# Editing a minibinder against UDP-N-acetylbacillosamine N-acetyltransferase

The site on this Bacillota enzyme, UDP-N-acetylbacillosamine N-acetyltransferase, mixes exposed hydrophobic side chains with charged groups and open backbone. A binder has to cover the greasy parts without burying polar atoms that lack a partner. All structures and outcomes below were computed, and none was measured.

Target sequence: MKLLILGAGGHGRCCLDIALDMGCFEDIAFLDDGHIQAVSNYPVLGKLDELENFVSLYPNVFIAIGNNTLRNKLFHSAKQRGFHICSLISPRSFISSSASLGEGCVIFPNLVIESGAKIGNNCIIAANSTINHDACIEDDVLIYSNTVIRPNTVIGHQTRIGSSCVISFGSIIEACSDIPDGSIINSQEEVK

Starting minibinder, 64 residues: MKKRKYTKEEKILAGILMNKAVEKKNELLEKAKSEEEKDAIRAAFIKYLQKNFDFFANRPAAVR

Backbone model:
């Protein structure tokens, strides 16, 4: 497969490492709005607003953008333009065969996704995190490193959860929430 | 029927030529006077990449 990664910053470099570890991409290139010309010999071919010109050459894309709102916008734009939006799954992660994972996600190393967990589209789940059984992660969620999402939790769409958090059993996190690093959420009440 | 094989030197050249093509496309876009001219430049760049895609796809990968 040929992959076009949107975003060549620090997150883009991490996504490249995962894509290379997967070993299924014969060619990788980038689009980026900054001044970076290449990532480890993989070229930046243009800016993000040139995306539609690449659909015939790079039908497979991945959106390596940390901002949830911008990532959501690019996801839907790419879908409407006929791109296939790949998920990047580290071979060093564990995903239960009964879990489900949407399109356009990146699953970092040492991630554990347990039985019956449901991960939506366009999510970033960073290294050394655990998604316990039957947890539900909605679309466009960003979960930073070393965070535990306890069983039967619902994480509302476009939520950002910091590093080293514990989201307690059965919690419901409202959409578009911003949970700071080191948080322990002990309630089954909705959190914003 | 065998696939075309590229030498190490040809693969390195493919990377250099890809970078030069991107640089030239960006230079032309900066000088463009209209959206029509910009659209033509972008289309020509995609055509160039498509015509030479097998060569460019064999550029050196990351050293890891």
């Amino acid at each position: 497969m040929k992959l076009l990664i949107l975003g060549a910053g620090g997150h883009g470099r991490c996504c490249l490492d995962i894509a290379l570890d997967m070993g299924c991409f014969e060619d990788i290139a980038f689009l980026d709005d900054g001044h970076i010309q290449a990532v480890s010999n993989y070229p930046v071919l243009g800016k993000l607003d040139e995306l539609e010109n690449f659909v015939s050459l790079y039908p497979n894309v991945f959106i390596a953008i940390g901002n949830n709102t911008l990532r959501n916008k690019l996801f839907h734009s790419a879908k409407q333009r006929g791109f296939h939006i790949c998920s990047l799954i580290s071979p060093r992660s564990f995903i239960s065969s009964s879990a489900s994972l949407g399109e356009g996600c990146v699953i970092f190393p040492n991630l554990v996704i347990e039985s019956g967990a449901k991960i939506g589209n366009n999510c970033i789940i960073a290294a050394n995190s655990t998604i316990n059984h039957d947890a539900c992660i909605e679309d466009d969620v960003l979960i930073y490193s070393n965070t535990v999402i306890r069983p039967n939790t619902v994480i509302g769409h476009q939520t950002r959860i910091g590093s080293s958090c514990v989201i307690s059993f059965g919690s419901i996190i409202e959409a578009c929430s911003d949970i700071p690093d080191g948080s322990i959420i002990n309630s089954q009440e909705e959190v914003k | 029927m065998k696939k075309r094989k590229y030498t190490k030197e040809e693969k390195i050249l493919a990377g250099i030529l890809m970078n030069k093509a991107v640089e030239k496309k960006n230079e032309l876009l900066e000088k463009a006077k209209s959206e029509e001219e910009k659209d033509a430049i972008r289309a020509a760049f995609i055509k160039y990449l498509q015509k030479n895609f097998d060569f460019f796809a064999n550029r050196p990968a990351a050293v890891r």

The starting design, which served as the first lead, set two helices against the target. Helix 1 crossed target P43 and L45, helix 2 covered target N53, F54 and L57, and a tail loop reached target D27 and Y42.

## Mutant 1: R42→M and I46→A

R42→M with I46→A appeared to compromise predicted binding. In helix 2, binder R42 had rested against target N53, and binder I46 against target N53 and F54. The mutant could not be placed reliably. Alanine may have left F54 uncovered, but the two edits were not separated.

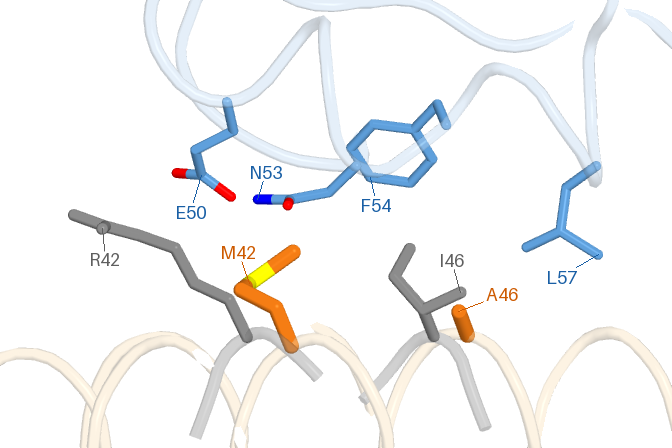
R42→M and I46→A near target E50, N53, F54 and L57, with old side chains in gray, new ones in orange and target residues in blue. Dashes in these pictures mark polar contacts in a single prediction; a bond that most other predictions lack is treated as absent in the text.

## Mutant 2: I46→W and V63→T

I46→W and V63→T were predicted to render the binder less potent than the current lead. No dependable complex emerged. Binder V63, in the tail, had only grazed target N41, so the likelier cause was tryptophan crowding the spot that isoleucine had filled beside target N53 and F54.

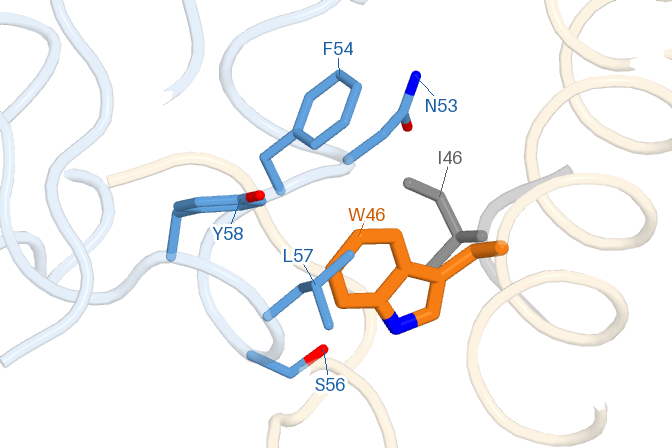
I46→W laid onto the earlier pose, near target N53, F54 and L57.

## Mutant 3: V22→T and K25→Y

The V22→T, K25→Y mutant showed poorer predicted binding. In helix 1, binder V22 had covered target L45, while binder K25 hydrogen-bonded to that residue's backbone and formed a salt bridge with target E50. Threonine added polarity at a greasy contact and tyrosine removed the charge. Either could explain why the binding mode became uncertain.

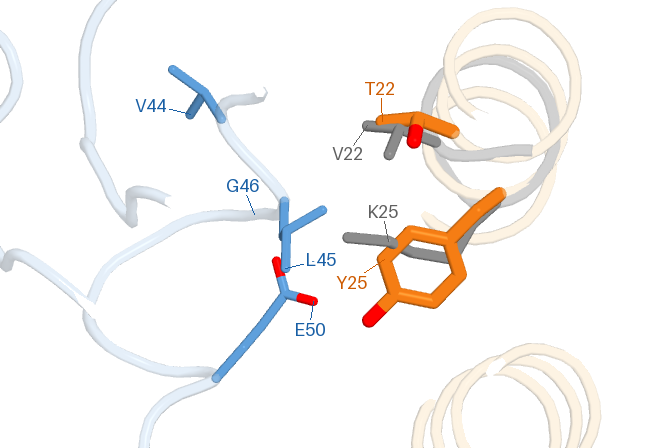
V22→T and K25→Y laid onto the earlier pose, near target L45, G46 and E50.

## Mutant 4: L49→K and P60→D

With L49→K and P60→D, the modelled association seemed to deteriorate. Binder L49 in helix 2 had leaned on target L57, whereas P60 in the tail scarcely reached target N41. The mutant found no convincing placement, plausibly because a charge now faced a hydrophobic surface.

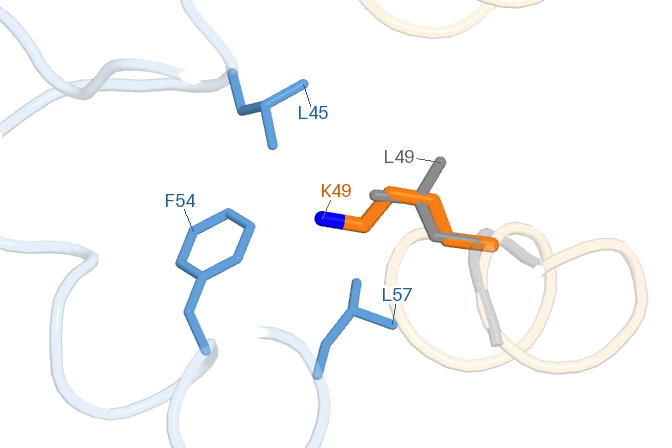
L49→K laid onto the earlier pose, near target L45, F54 and L57.

## Mutant 5: R59→A and A61→V

R59→A with A61→V appeared neutral for predicted binding and was not kept. Alanine gave up binder R59's salt bridge with target D27, its hydrogen bond to the target I28 backbone and its contact with target P43. Binder V61 settled against target N41, which alanine had only brushed, and binder A62 left target S40. Either these tail contacts mattered little, or the valine offset their loss.

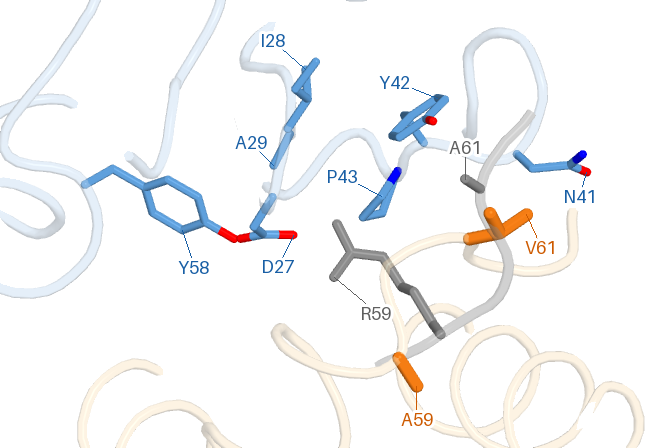
R59→A and A61→V near target D27, I28, N41 and P43.

## Mutant 6: K25→S, F53→M, A57→K and R59→S

K25→S, F53→M, A57→K and R59→S together were expected to weaken the binder. The serines removed the long cationic side chains that had reached target E50 and D27. Methionine replaced the binder's ring against target K2 and L57, and lysine replaced an alanine at the fringe of target E26. No trustworthy pose remained, and no single edit could be blamed.

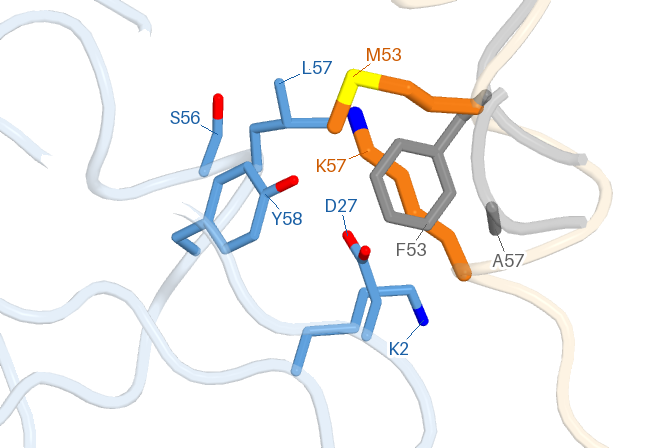
F53→M and A57→K laid onto the earlier pose, near target K2, D27 and L57.

## Mutant 7: G15→N, N19→I, I46→L and F53→Q

The mutant carrying G15→N, N19→I, I46→L and F53→Q showed better predicted binding and became the current lead. Where glycine had made no lasting contact, binder N15 hydrogen-bonded to the target N41 backbone and touched target P43. Binder I19 lay against target A38 and P43, the latter only grazed before. Binder L46 kept the contacts with target N53 and F54, and binder Q53 hydrogen-bonded to target K2, which phenylalanine could not do.

The pose shifted, bringing binder L49 onto target L45. Binder Q50 traded its hydrogen bond to target S56 for contact with target L57, binder R42 left target N53, and binder R59 lost its salt bridge. Better matching of polar and nonpolar groups probably helped, though the credit belonged to the set.

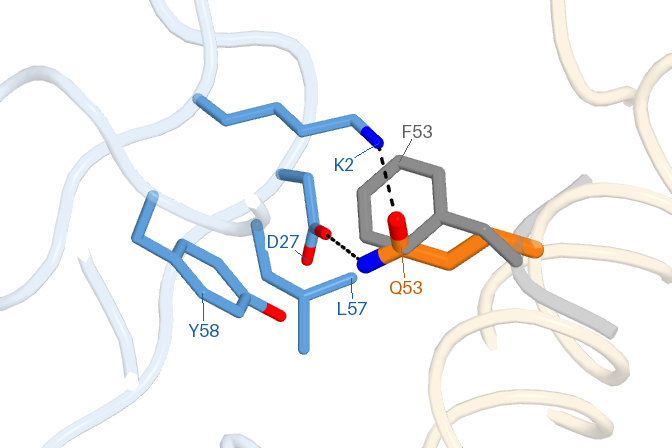
F53→Q near target K2, D27, L57 and Y58.

## Mutant 8: K31→E

With K31→E, the predicted association seemed to hold, and the lead was unchanged. Neither residue at this helix 1 position engaged the target steadily, which probably explains why reversing the charge was tolerated. Binder M18 lost contact with target L45 at no evident cost.

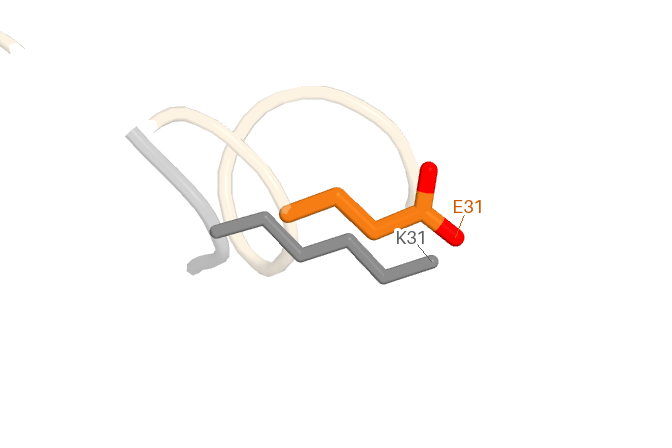
K31→E, with no target residue close enough to be drawn.

## Mutant 9: L46→I and Q53→S

L46→I with Q53→S appeared to impair computed binding. Binder I46 still met target N53 and F54, but serine, probably too short, lost the hydrogen bond to target K2. The pose moved: the tail regained contacts with target D27, Y42 and P43, while binder I19 left target A38 and P43, and binder L49 left target L45. The tail apparently could not make up for the helices' losses.

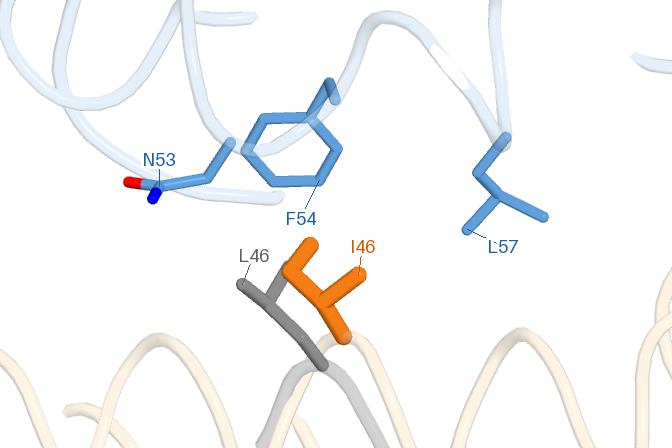
L46→I near target N53, F54 and L57.

## Mutant 10: M18→K

M18→K was predicted to render the binder far more potent, and it was carried forward. In helix 1, methionine had lain against target P43 and L45. Lysine kept the P43 contact and added a salt bridge with target D27 and a hydrogen bond to target Y58. Its hydrocarbon stem could apparently stand in for methionine while its amine reached polar partners. Binder K5, Y6 and K11 also engaged target E26, although binder K25 lost its salt bridge with target E50.

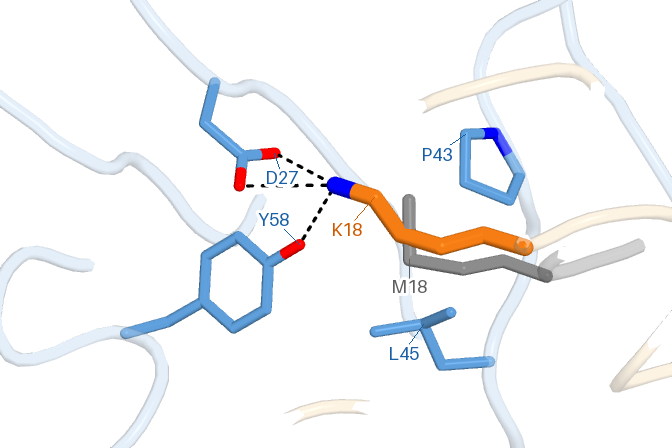
M18→K near target D27, P43, L45 and Y58.

## Mutant 11: A14→N and Y48→K

The A14→N, Y48→K mutant showed improved predicted binding and became the current lead. In helix 1, binder N14 hydrogen-bonded to target D27, where alanine had made no stable contact. Binder position 48 stayed off the interface before and after. Binder K18 exchanged its bond to target Y58 for one to the target I28 backbone, and binder F45 met target F54, while binder N15 and I19 lost contact with target P43 and N41, respectively. N14 was the more obvious contributor, but it was not tested alone.

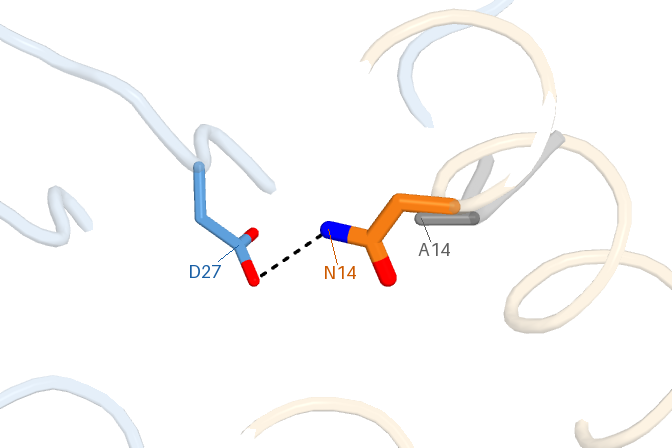
A14→N beside target D27.

## Mutant 12: L49→F

With L49→F, the modelled association seemed to deteriorate sharply. Binder L49 had touched target L57, and the ring reached target L45 and Y58 as well. Although some helix 1 contacts returned, binder N14 lost its bond to target D27, and binder Y6 and N15 stopped resting on target E26 and Y42, respectively. The extra bulk may have disturbed the fit of helix 1.

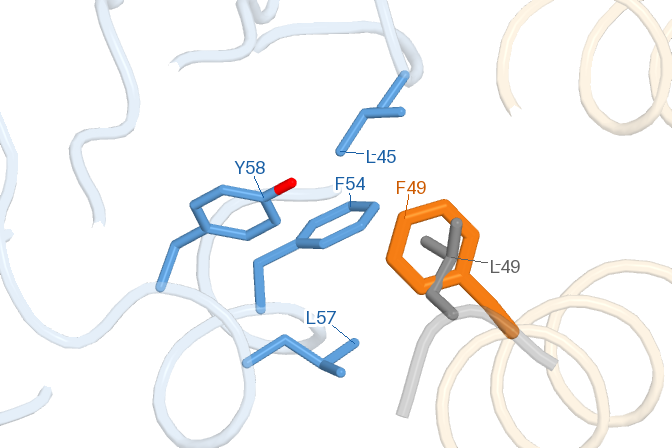
L49→F near target L45, F54, L57 and Y58.

## Mutant 13: N15→D and L49→F

N15→D with L49→F appeared to compromise predicted binding severely. Binder N15 had hydrogen-bonded to the target N41 backbone and lain against target N41 and Y42, and aspartate cannot donate such a bond. L49→F alone had still given a defined complex and this pair did not, suggesting a further cost from the aspartate.

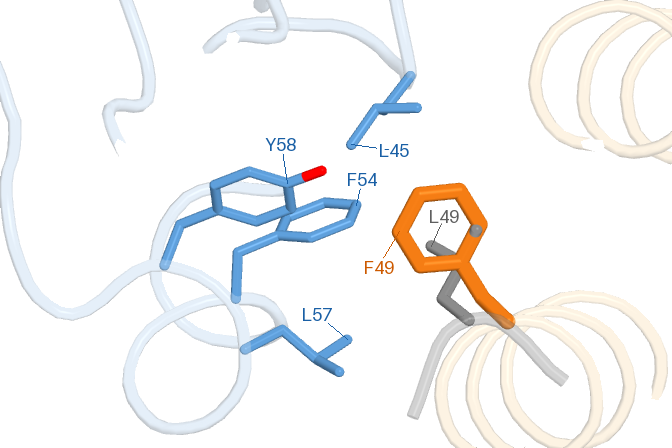
L49→F, in the double mutant, near target L45, F54, L57 and Y58.

## Mutant 14: R4→L, Y6→W, L46→F and L49→K

R4→L, Y6→W, L46→F and L49→K were expected to leave the binder much less potent. In the binder's opening loop, R4 had skimmed target E26, while Y6 touched it and bonded to it through the backbone. Helix 2 now presented a ring toward target F54 and a charge toward target L57. The mutant could not be positioned with confidence, echoing the earlier mutants with bulk at 46 or lysine at 49.

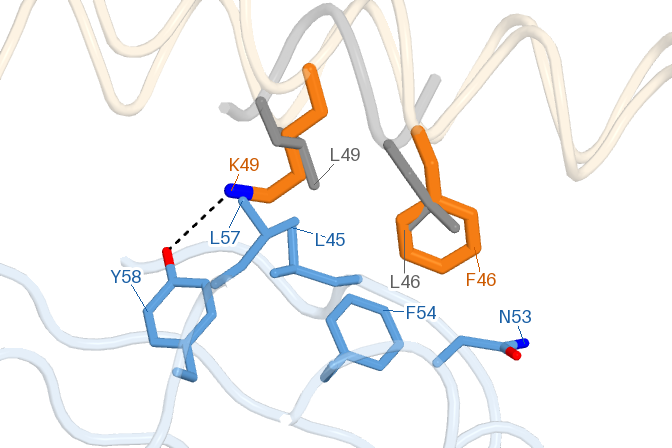
L46→F and L49→K near target L45, N53, F54 and L57.

## Mutant 15: Q53→L

The Q53→L mutant showed weaker predicted binding. Binder Q53 had hydrogen-bonded to target K2 and the target L57 backbone. Leucine touched both residues and added target Y58, but could form neither bond. Here the polar bonds seemed to be worth more than added hydrophobic contact.

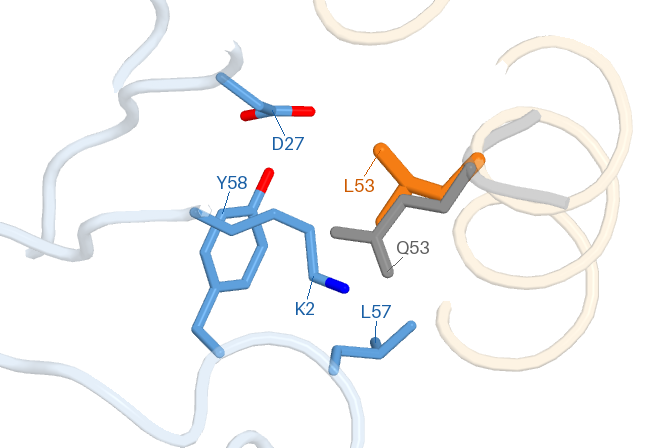
Q53→L near target K2, D27, L57 and Y58.

## Mutant 16: K25→L and F45→L

With K25→L and F45→L, the computed association seemed to decline steeply. Leucine could not reproduce binder K25's hydrogen bond to the target L45 backbone, and it offered less surface than binder F45 had spread over target L45 and F54. No credible pose was found, and the two effects could not be told apart.

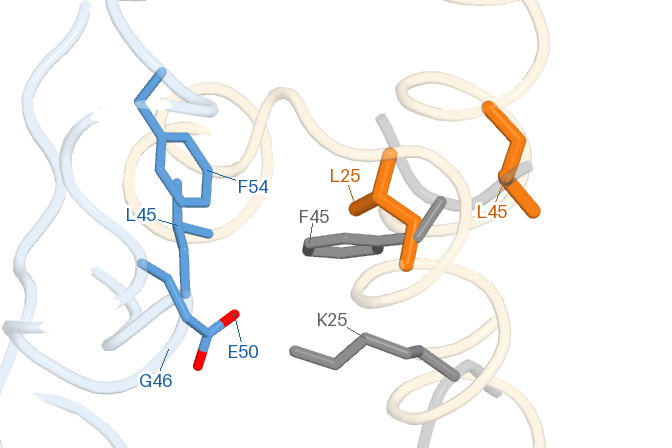
K25→L and F45→L laid onto the earlier pose, near target L45, E50 and F54.

## The final design

Mutant 11 was the best overall, with a confidently modelled interface and far better predicted binding than the start. It carried A14→N, G15→N, M18→K, N19→I, I46→L, Y48→K and F53→Q.

Final sequence: MKKRKYTKEEKILNNILKIKAVEKKNELLEKAKSEEEKDAIRAAFLKKLQKNQDFFANRPAAVR

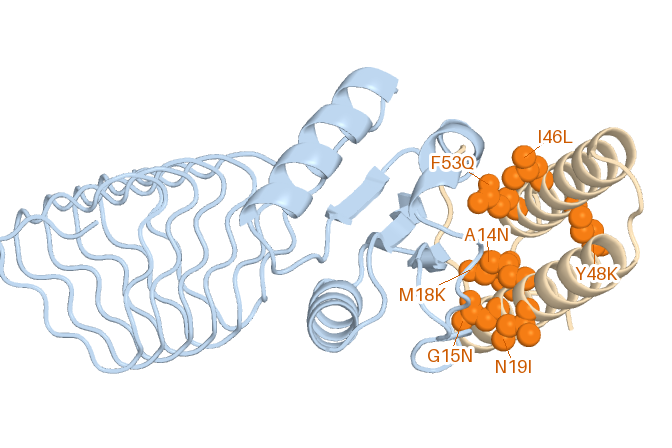
The final complex, with the target in pale blue, the binder in pale orange and the side chains that differ from the start as orange spheres.

## What this target wants from a binder

The predictions favored a hydrophobic center with polar groups around it. Binder I19, V22, F45, L46 and L49 covered target P43, L45, F54 and L57, with medium aliphatic side chains preferred at 46 and 49.

The clearest polar preferences were lysine at binder position 18, pairing with target D27, and glutamine at 53, bonding to target K2 and the L57 backbone. The favored design also used hydrogen-bond donors at 14, 15 and 25, for target D27 and the N41 and L45 backbones, and binder K5, Y6 and K11 against target E26. Binder position 31 and the tail's R59 seemed more forgiving.

The predictions disfavored phenylalanine at binder position 49 and leucine at 53, even though each touched more of the target. On evidence from combined edits only, they also argued against alanine or aromatics at 46, lysine at 49, aspartate at 15, serine at 53 and replacing K25.